# Editing a nanobody against a Bartonella Sel1 repeat protein

The starting design was a 118-residue nanobody directed at a Sel1 repeat-containing protein from Bartonella australis.

Target sequence: MYDYGQGAAQDYPEAVKWYQLAAQQGHALAQHNLGIIHRDGLGAAQNYEAAYMWSIVSLSQQQNFRTLRLRDHVASQLSQKQIARAQKATQLCINSDYKNC

Starting nanobody: QVKLEESGGGLVQAGGSLRLSCAASGSTFGIQDMGWFRQAPGKEREFVADIELVAGLTYYADSVKGRFTIYRDNYKNTVYLQMNSLKPEDTAVYYCNAHTLITNTDYWGQGTQVTVSS

Predicted complex (target, then binder):
């Protein structure tokens, strides 16, 4: 049996649903994983602003060197206007106990 | 159920070079990054280098920047650490590490000894 790319594509969309639920319950590692998923387009469309937001949300709860790297990388790819927009989304997410992210 | 197999360690004179290899097998789906840590006798295991397998981003400890290069095989979950301009301070057991995204689990190899003589 070989899973040349097919198992990977199938696994990520379902993993995204699980991570979204866990992230909205405040799980920092799930928030980190959503950030990676959005940066790399794994089962969800690539979205650097969402990746930035989830990295900051995750870091607000738990320090993680991989999350710091994620934040720095996506920030380097975003304009100041995009960063400001993502920071506002971050505040909304945190202030709503991760319900409006 | 990721298994890591290191090779390439040995004895080398200061200023010399070695290349370490680490091959991942088993349930390798979802490995986010692979890299190397090292541990000298009486010291804590310290980070050396790693590479993100999807994004291709590389990271190095300050002590090895400019001397060590991490890179990967395009078709296999195998990473290499090219170590140039080796110093006696680089003497350690080098451990391969793989980190999985889905389970957030670190897997470790058995380690390979690198000894740099004066």
């Amino acid at each position: 049996m070989y899973d040349y790319g097919q198992g990977a594509a199938q696994d990520y969309p379902e993993a995204v649903k699980w991570y979204q639920l866990a992230a909205q319950q405040g799980h920092a590692l799930a928030q980190h994983n959503l950030g990676i998923i959005h940066r790399d387009g794994l089962g969800a469309a690539q979205n650097y602003e969402a990746a930035y937001m989830w990295s900051i949300v995750s870091l607000s709860q738990q320090q993680n060197f991989r999350t710091l790297r994620l934040r720095d990388h996506v920030a380097s790819q975003l304009s100041q206007k995009q960063i400001a927009r993502a920071q506002k989304a971050t505040q909304l997410c945190i202030n709503s106990d991760y319900k409006n992210c | 159920q990721v298994k890591l197999e290191e090779s390439g360690g040995g004895l080398v004179q200061a200023g010399g070079s070695l290349r370490l290899s680490c091959a991942a097998s088993g349930s390798t789906f979802g490995i986010q990054d692979m890299g190397w840590f090292r541990q000298a006798p009486g010291k804590e295991r310290e980070f050396v280098a790693d590479i993100e397998l999807v994004a291709g981003l590389t990271y190095y400890a300050d002590s090895v920047k400019g001397r060590f290069t991490i890179y990967r095989d395009n078709y296999k979950n195998t990473v290499y650490l090219q170590m140039n301009s080796l110093k006696p301070e680089d003497t350690a057991v080098y451990y391969c590490n793989a980190h999985t995204l889905i389970t957030n689990t670190d897997y470790w190899g058995q380690g390979t000894q690198v000894t740099v003589s004066s």

All structures and binding outcomes here were computed, not measured. Residues are numbered sequentially along each chain, not by an antibody scheme.

The nanobody lay across a largely helical surface. Its Asp33 and Asp106 formed salt bridges with target Arg66, its Asp50 with Arg69, and its Glu52 with Arg39. In CDR3, Leu101 and Ile102 made backbone hydrogen bonds to target Asn33 and Tyr19, respectively. Each candidate was built on the baseline, the best design up to that point.

## Candidate 1

The edits were glutamate 52 to tyrosine and leucine 101 to aspartate. Glu52 had paired with target Arg39, and Leu101 had packed against target Asn33 and Ile36. Engineered into the baseline, the pair greatly loosened predicted binding. No reliable pose emerged. Losing a salt bridge or putting a charge beside a nonpolar side chain could each have been responsible.

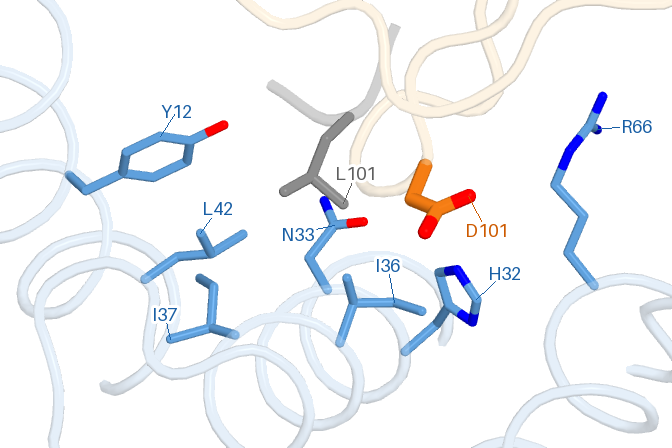
Leucine 101 to aspartate, overlaid on the earlier pose near target Asn33 and Ile36, with the old side chain gray, the new one orange and target residues blue. The close-ups each come from a single predicted structure, whose polar contacts are dashed; the discussion ignores those that don't recur across predictions.

## Candidate 2

The edit was phenylalanine 29 to serine, in CDR1, where the ring had rested on target Ala8, Asp11 and Tyr12. Relative to the baseline, it seemed to favor complex formation in the model and was carried forward. Ser29 made a backbone hydrogen bond to target Tyr2. The pose shifted, bringing binder Phe47 and Asp50 against target Phe65 and easing Glu52 away from the like charge of target Asp40. Removing the ring may have let the nanobody settle better.

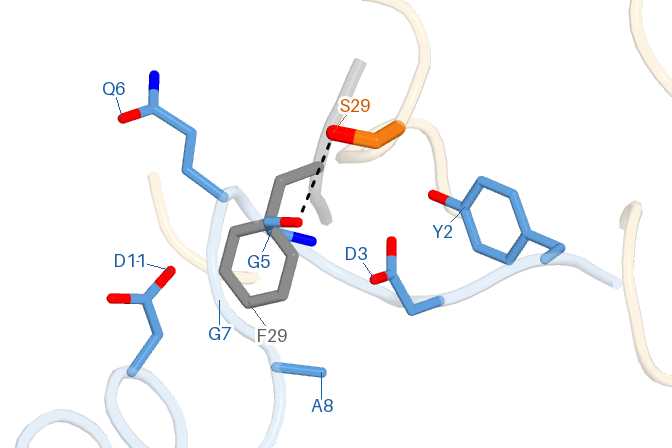
Phenylalanine 29 to serine, near target Tyr2, Ala8 and Asp11.

## Candidate 3

Two changes were made in CDR2: threonine 58 to lysine and tyrosine 59 to aspartate. Thr58 had grazed target Arg69, while Tyr59 had packed against both Phe65 and Arg69. The predicted outcome was a steep decline, with no trustworthy pose. Aspartate probably could not replace the ring's packing, and lysine may have repelled the arginine.

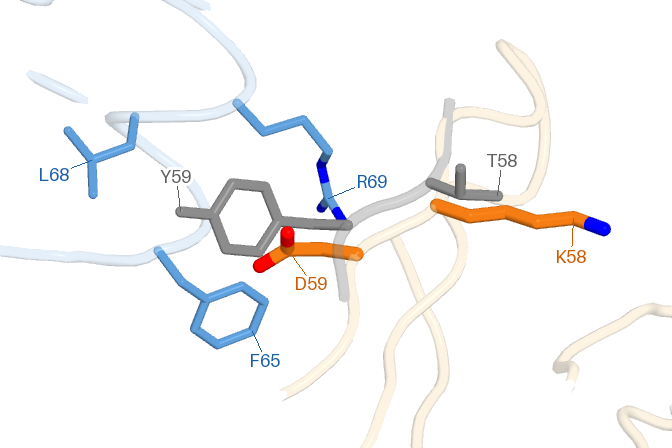
Tyrosine 59 to aspartate and threonine 58 to lysine, near target Phe65, Leu68 and Arg69.

## Candidate 4

This candidate combined glutamate 52 to histidine with leucine 57 to threonine. Glu52 had bridged target Arg39 and Arg69, and Leu57 had lain against target Arg69 and His73. Together the edits sharply weakened predicted binding. The model found no convincing placement, perhaps because histidine lacks the negative charge and threonine offers less packing surface.

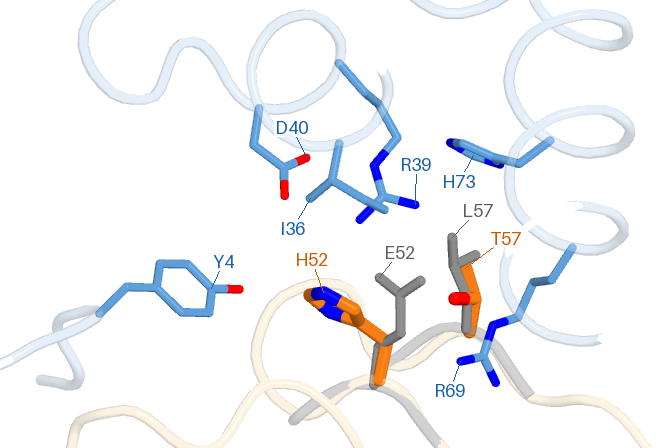
Glutamate 52 to histidine and leucine 57 to threonine, overlaid on the earlier pose near target Arg39, Arg69 and His73.

## Candidate 5

The edits were threonine 28 to isoleucine and isoleucine 102 to leucine. Thr28 had brushed target Tyr2, while Ile102 had packed on target Tyr12 and bonded through its backbone to Tyr19. The pair appeared to favor the modelled complex, and both edits entered the baseline. Ile28 made no lasting contact, Leu102 kept its predecessor's contacts, and binder Asn104 gained a hydrogen bond to target Asn33. CDR3 may have seated better, though neither edit could be credited alone.

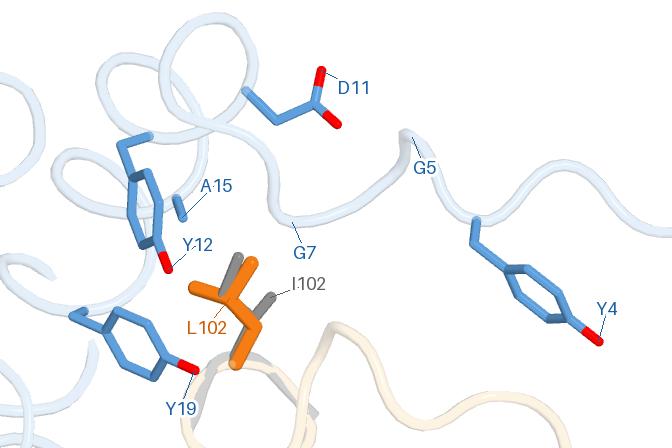
Isoleucine 102 to leucine, near target Tyr12, Ala15 and Tyr19.

## Candidate 6

One change was made to the binder: histidine 99 to tryptophan, at a CDR3 position that packed against target Arg66. The computed result was a large decline. Trp99 reached target His32 and Asn33 as well as Arg66, while binder Tyr59 lost contact with target Leu68. The larger ring may have crowded the site despite touching more of it.

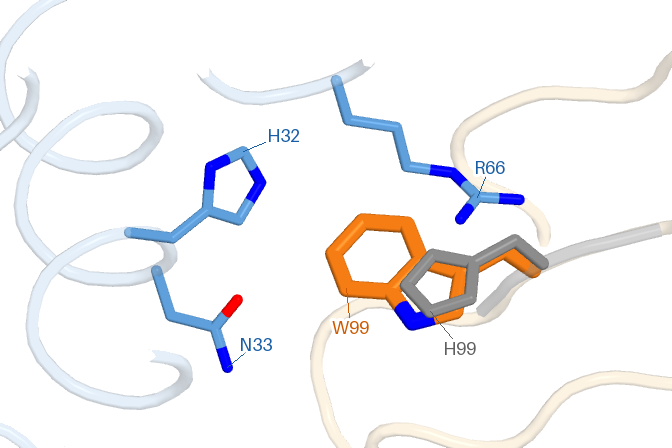
Histidine 99 to tryptophan, near target His32, Asn33 and Arg66.

## Candidate 7

The edits were aspartate 33 to arginine and threonine 58 to isoleucine. Asp33 had formed salt bridges with target Arg66 and Arg69, and Thr58 had lightly touched Arg69. Built into the baseline, they loosened predicted binding. Arg33 sat against the like-charged Arg66, and Ile58 still only grazed Arg69. In the shifted pose, binder Asp50 paired with Arg66, but Asp50 and Leu57 lost backbone hydrogen bonds to Arg69, possibly explaining the decline.

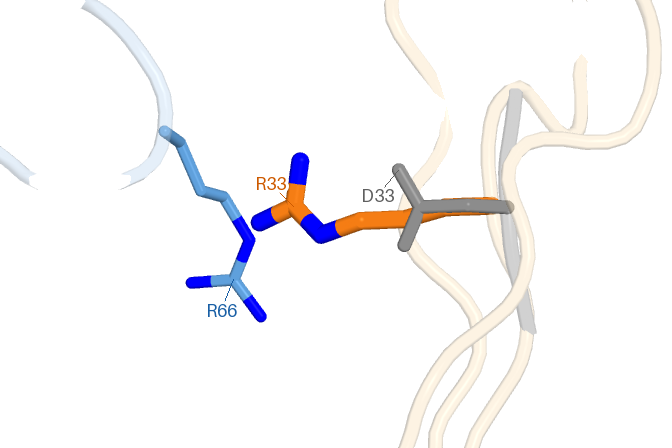
Aspartate 33 to arginine near target Arg66, with the old binder overlaid on the new pose.

## Candidate 8

Aspartate 33 to arginine was next made alone, again removing salt bridges to target Arg66 and Arg69. It seemed to leave modelled complex formation about unchanged and was not kept. Arg33 again lay near Arg66, but the pose shifted so that binder Asp50 paired with Arg66 and Gln32 met target Ile36, plausibly compensating. The comparison implicated Ile58 in the previous decline, at least alongside Arg33.

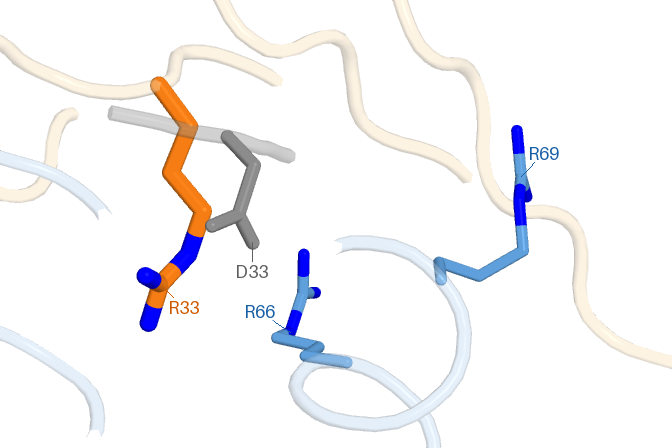
Aspartate 33 to arginine, near target Arg66 and Arg69.

## Candidate 9

Two changes were made in CDR3: histidine 99 to asparagine and leucine 102 to valine. His99 had packed on target Arg66, and Leu102 on target Tyr12. Predicted binding fell steeply. The pose moved, with Asn99 still against Arg66. Val102 kept the backbone bond to target Tyr19 but lost Tyr12. Valine may have been too short, although Asn99 could also have contributed.

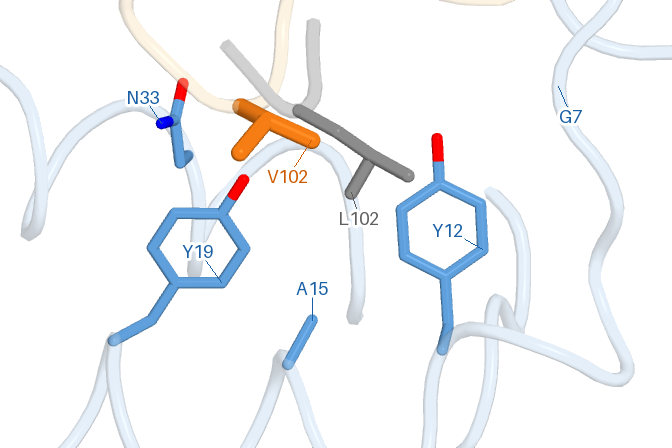
Leucine 102 to valine, near target Tyr12, Ala15 and Tyr19.

## Candidate 10

The edits were leucine 57 to glutamate and leucine 102 to phenylalanine. Leu57 had contacted target Arg69 and His73, and Leu102 target Tyr12 and Tyr19. Introduced together, they weakened predicted binding. Glu57 hydrogen-bonded to His73 but left Arg69, while Phe102 spread onto further target residues, including Ala15 and Ile37. The pose shifted and binder Phe47 and Asp50 left target Phe65, losses that may have outweighed the gains.

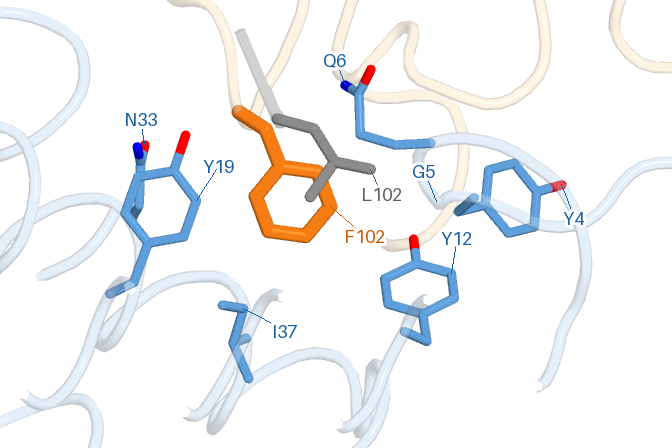
Leucine 102 to phenylalanine, near target Tyr12, Tyr19 and Ile37.

## Candidate 11

Threonine 58 to isoleucine was paired with histidine 99 to tryptophan. The old residues had skimmed target Arg69 and packed on target Arg66, respectively. Relative to the baseline, the pair strongly disfavored the modelled complex. Ile58 added no contact, Trp99 again reached target His32 and Asn33, and binder Asn104 lost its bond to Asn33. Tryptophan was the likelier cause, given its effect alone.

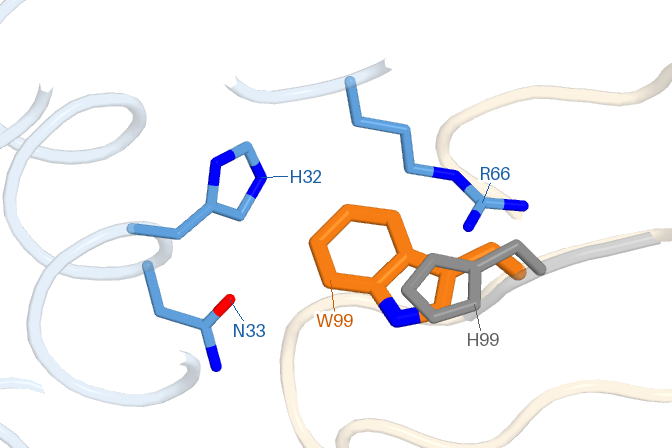
Histidine 99 to tryptophan, beside target His32, Asn33 and Arg66.

## Candidate 12

The changes were aspartate 33 to asparagine and leucine 102 to alanine. Asp33 had paired with target Arg66 and Arg69, and Leu102 had rested on target Tyr12. The predicted outcome was a severe decline, without a dependable pose. Since position 33 had tolerated arginine, lost packing at 102 was a plausible cause, though it was not isolated.

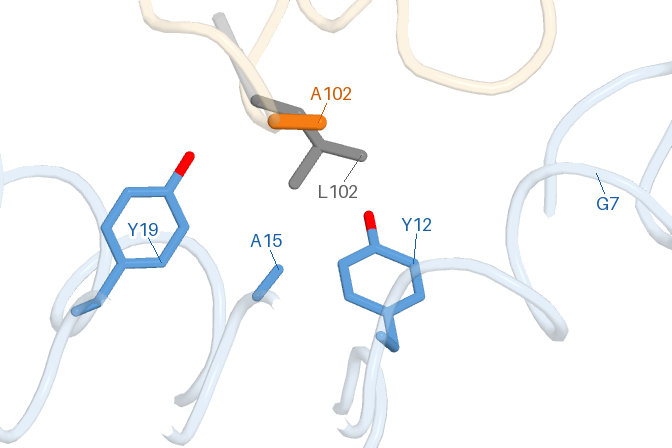
Leucine 102 to alanine, near target Tyr12, Ala15 and Tyr19.

## Candidate 13

The edit was glycine 30 to serine, at a CDR1 position with no stable target contact. Engineered into the baseline, it roughly preserved predicted binding and was not adopted. Ser30 only brushed target Gly5, probably too lightly to matter.

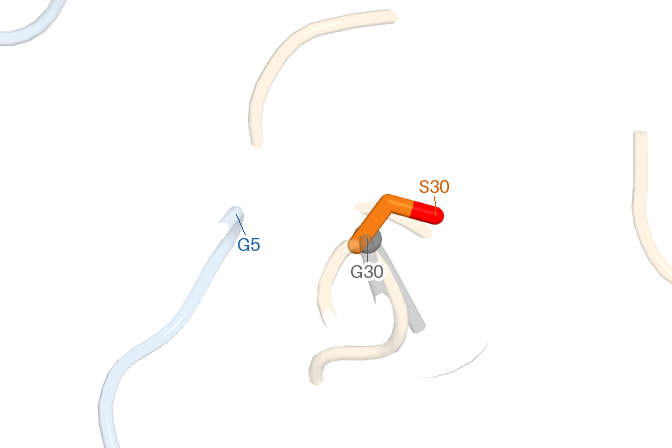
Glycine 30 to serine, near target Gly5.

## Candidate 14

The edits were glycine 26 to tyrosine and leucine 102 to tryptophan. Gly26 had made no lasting contact, while Leu102 had met target Tyr12 and Tyr19. The pair seemed to disfavor complex formation in the model. Tyr26 found no steady partner, and Trp102 added packing on target Ala15, Tyr19 and Ile37. The pose shifted and binder Tyr59 left target Leu68. Excess bulk at 102 or lost flexibility at 26 could have been responsible.

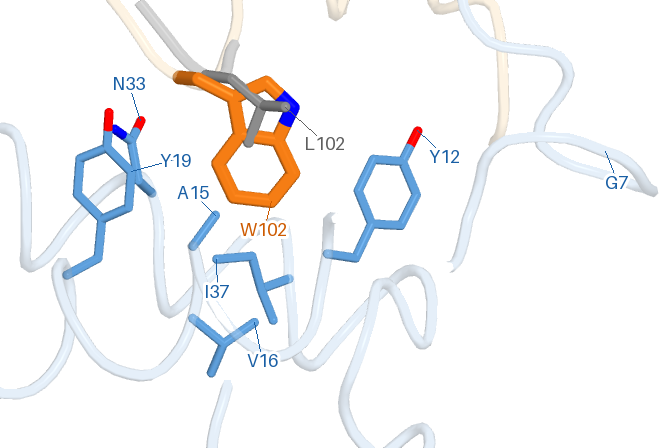
Leucine 102 to tryptophan, near target Tyr12, Ala15, Tyr19 and Ile37.

## Candidate 15

Two changes were made: aspartate 33 to glutamate and histidine 99 to tryptophan. Both old residues had packed against target Arg66, with Asp33 also forming salt bridges to it and Arg69. Computed binding dropped sharply, and no credible pose was found. Trp99 was again suspect, leaving the effect of glutamate unresolved.

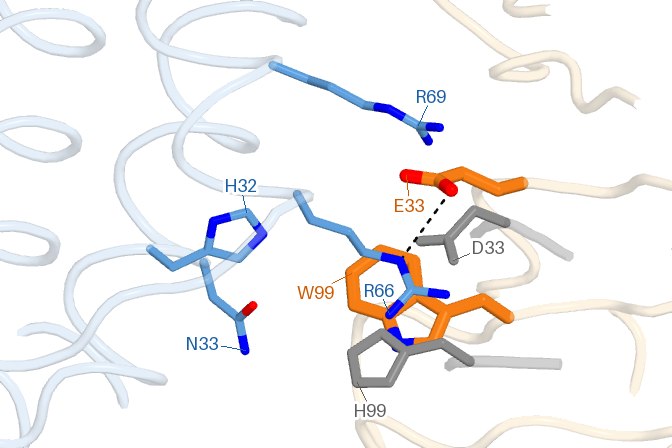
Aspartate 33 to glutamate and histidine 99 to tryptophan, near target His32, Asn33, Arg66 and Arg69.

## Candidate 16

The edit was asparagine 97 to lysine, replacing a CDR3 residue that had hydrogen-bonded to target Arg66. Placed in the baseline, it loosened predicted binding. Lys97 brought a positive charge near Arg66, binder Asp106 lost its salt bridge to that arginine, and binder Asn104 lost its bond to target Asn33. Repulsion likely disturbed this polar network.

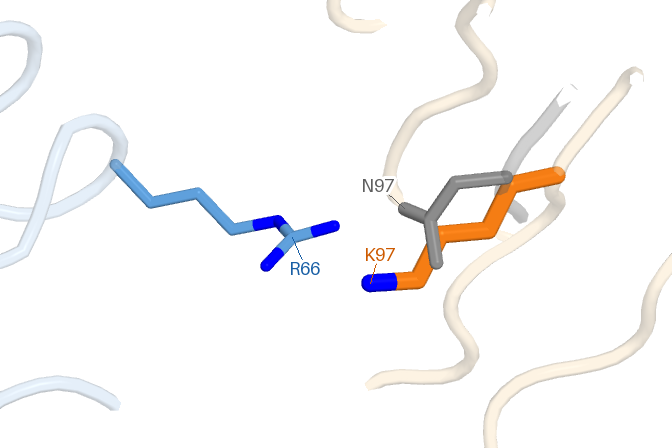
Asparagine 97 to lysine, near target Arg66.

## Candidate 17

The edits were aspartate 33 to arginine and threonine 100 to valine. Asp33 had bridged target Arg66 and Arg69, while Thr100 had no steady contact. Relative to the baseline, the pair seemed to favor the modelled complex, and both edits were kept. Arg33 remained near Arg66. As the pose shifted, binder Asp50 left target Phe65 and paired with Arg66, and binder Gln32 packed on target Ile36 and Leu42. Because Arg33 alone had been neutral, Val100 apparently made the difference in this pairing. It had no steady contact either, so any effect was probably indirect, perhaps through loop shape.

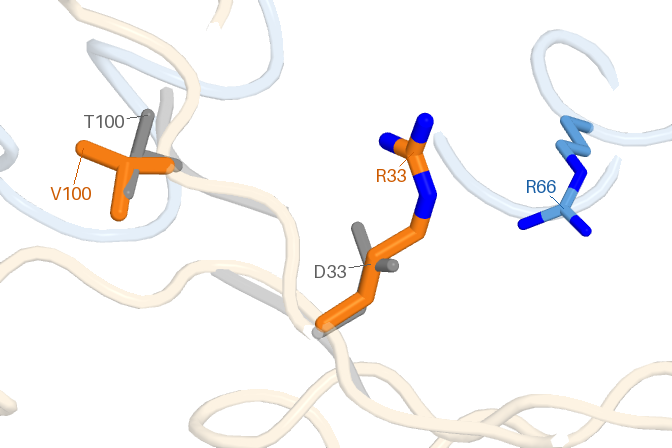
Aspartate 33 to arginine and threonine 100 to valine, with target Arg66 drawn and the old binder overlaid on the new pose.

## The best design and what the target wants

Candidate 17 was the best overall, carrying Ile28, Ser29, Arg33, Val100 and Leu102. Its predicted binding was far better than the starting design's, and its interface was modelled with confidence.

Final nanobody: QVKLEESGGGLVQAGGSLRLSCAASGSISGIQRMGWFRQAPGKEREFVADIELVAGLTYYADSVKGRFTIYRDNYKNTVYLQMNSLKPEDTAVYYCNAHVLLTNTDYWGQGTQVTVSS

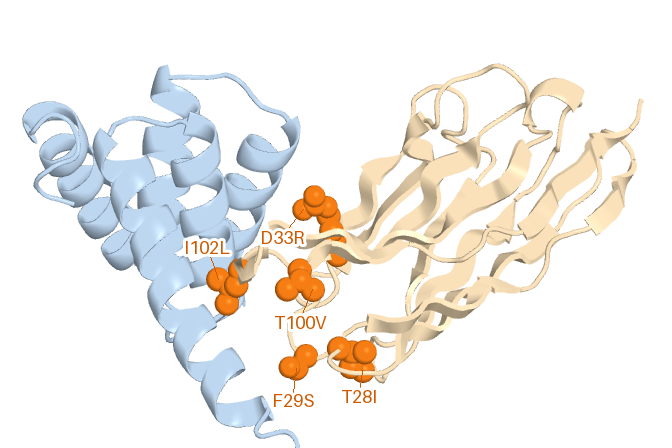
The final complex, with the target pale blue, the binder pale orange and side chains that differ from the start as orange spheres.

The predictions favored a binder that served both a nonpolar patch and a group of arginines. On the patch, binder Leu101 packed against target Asn33, Ile36 and Leu42, Leu102 against Tyr12, Ala15, Ile37 and Leu42, and Gln32 against Ile36 and Leu42. Medium-sized aliphatic side chains appeared to suit 101 and 102. Candidates with smaller or aromatic residues at 102 all fared worse, though each carried a second edit.

At the arginines, the favored design placed acids at binder positions 50 and 52, facing target Arg66 and Arg39. Its Leu57 covered target Arg69 and His73, its aromatic Tyr59 covered Phe65, Arg66 and Arg69, and its Thr58 made a backbone bond to Arg69. Away from these sites, the models preferred serine to phenylalanine at 29, and valine to threonine at 100 when Arg33 was present.

The predictions argued against tryptophan at 99 and lysine at 97 and, less directly, against replacing Glu52, Leu57, Thr58, Tyr59 or Leu101. A positive charge near target Arg66 was tolerated at binder position 33, where the pose could shift and Asp50 supplied a salt bridge. Extra contacts from a bulkier side chain were not enough to improve predicted binding.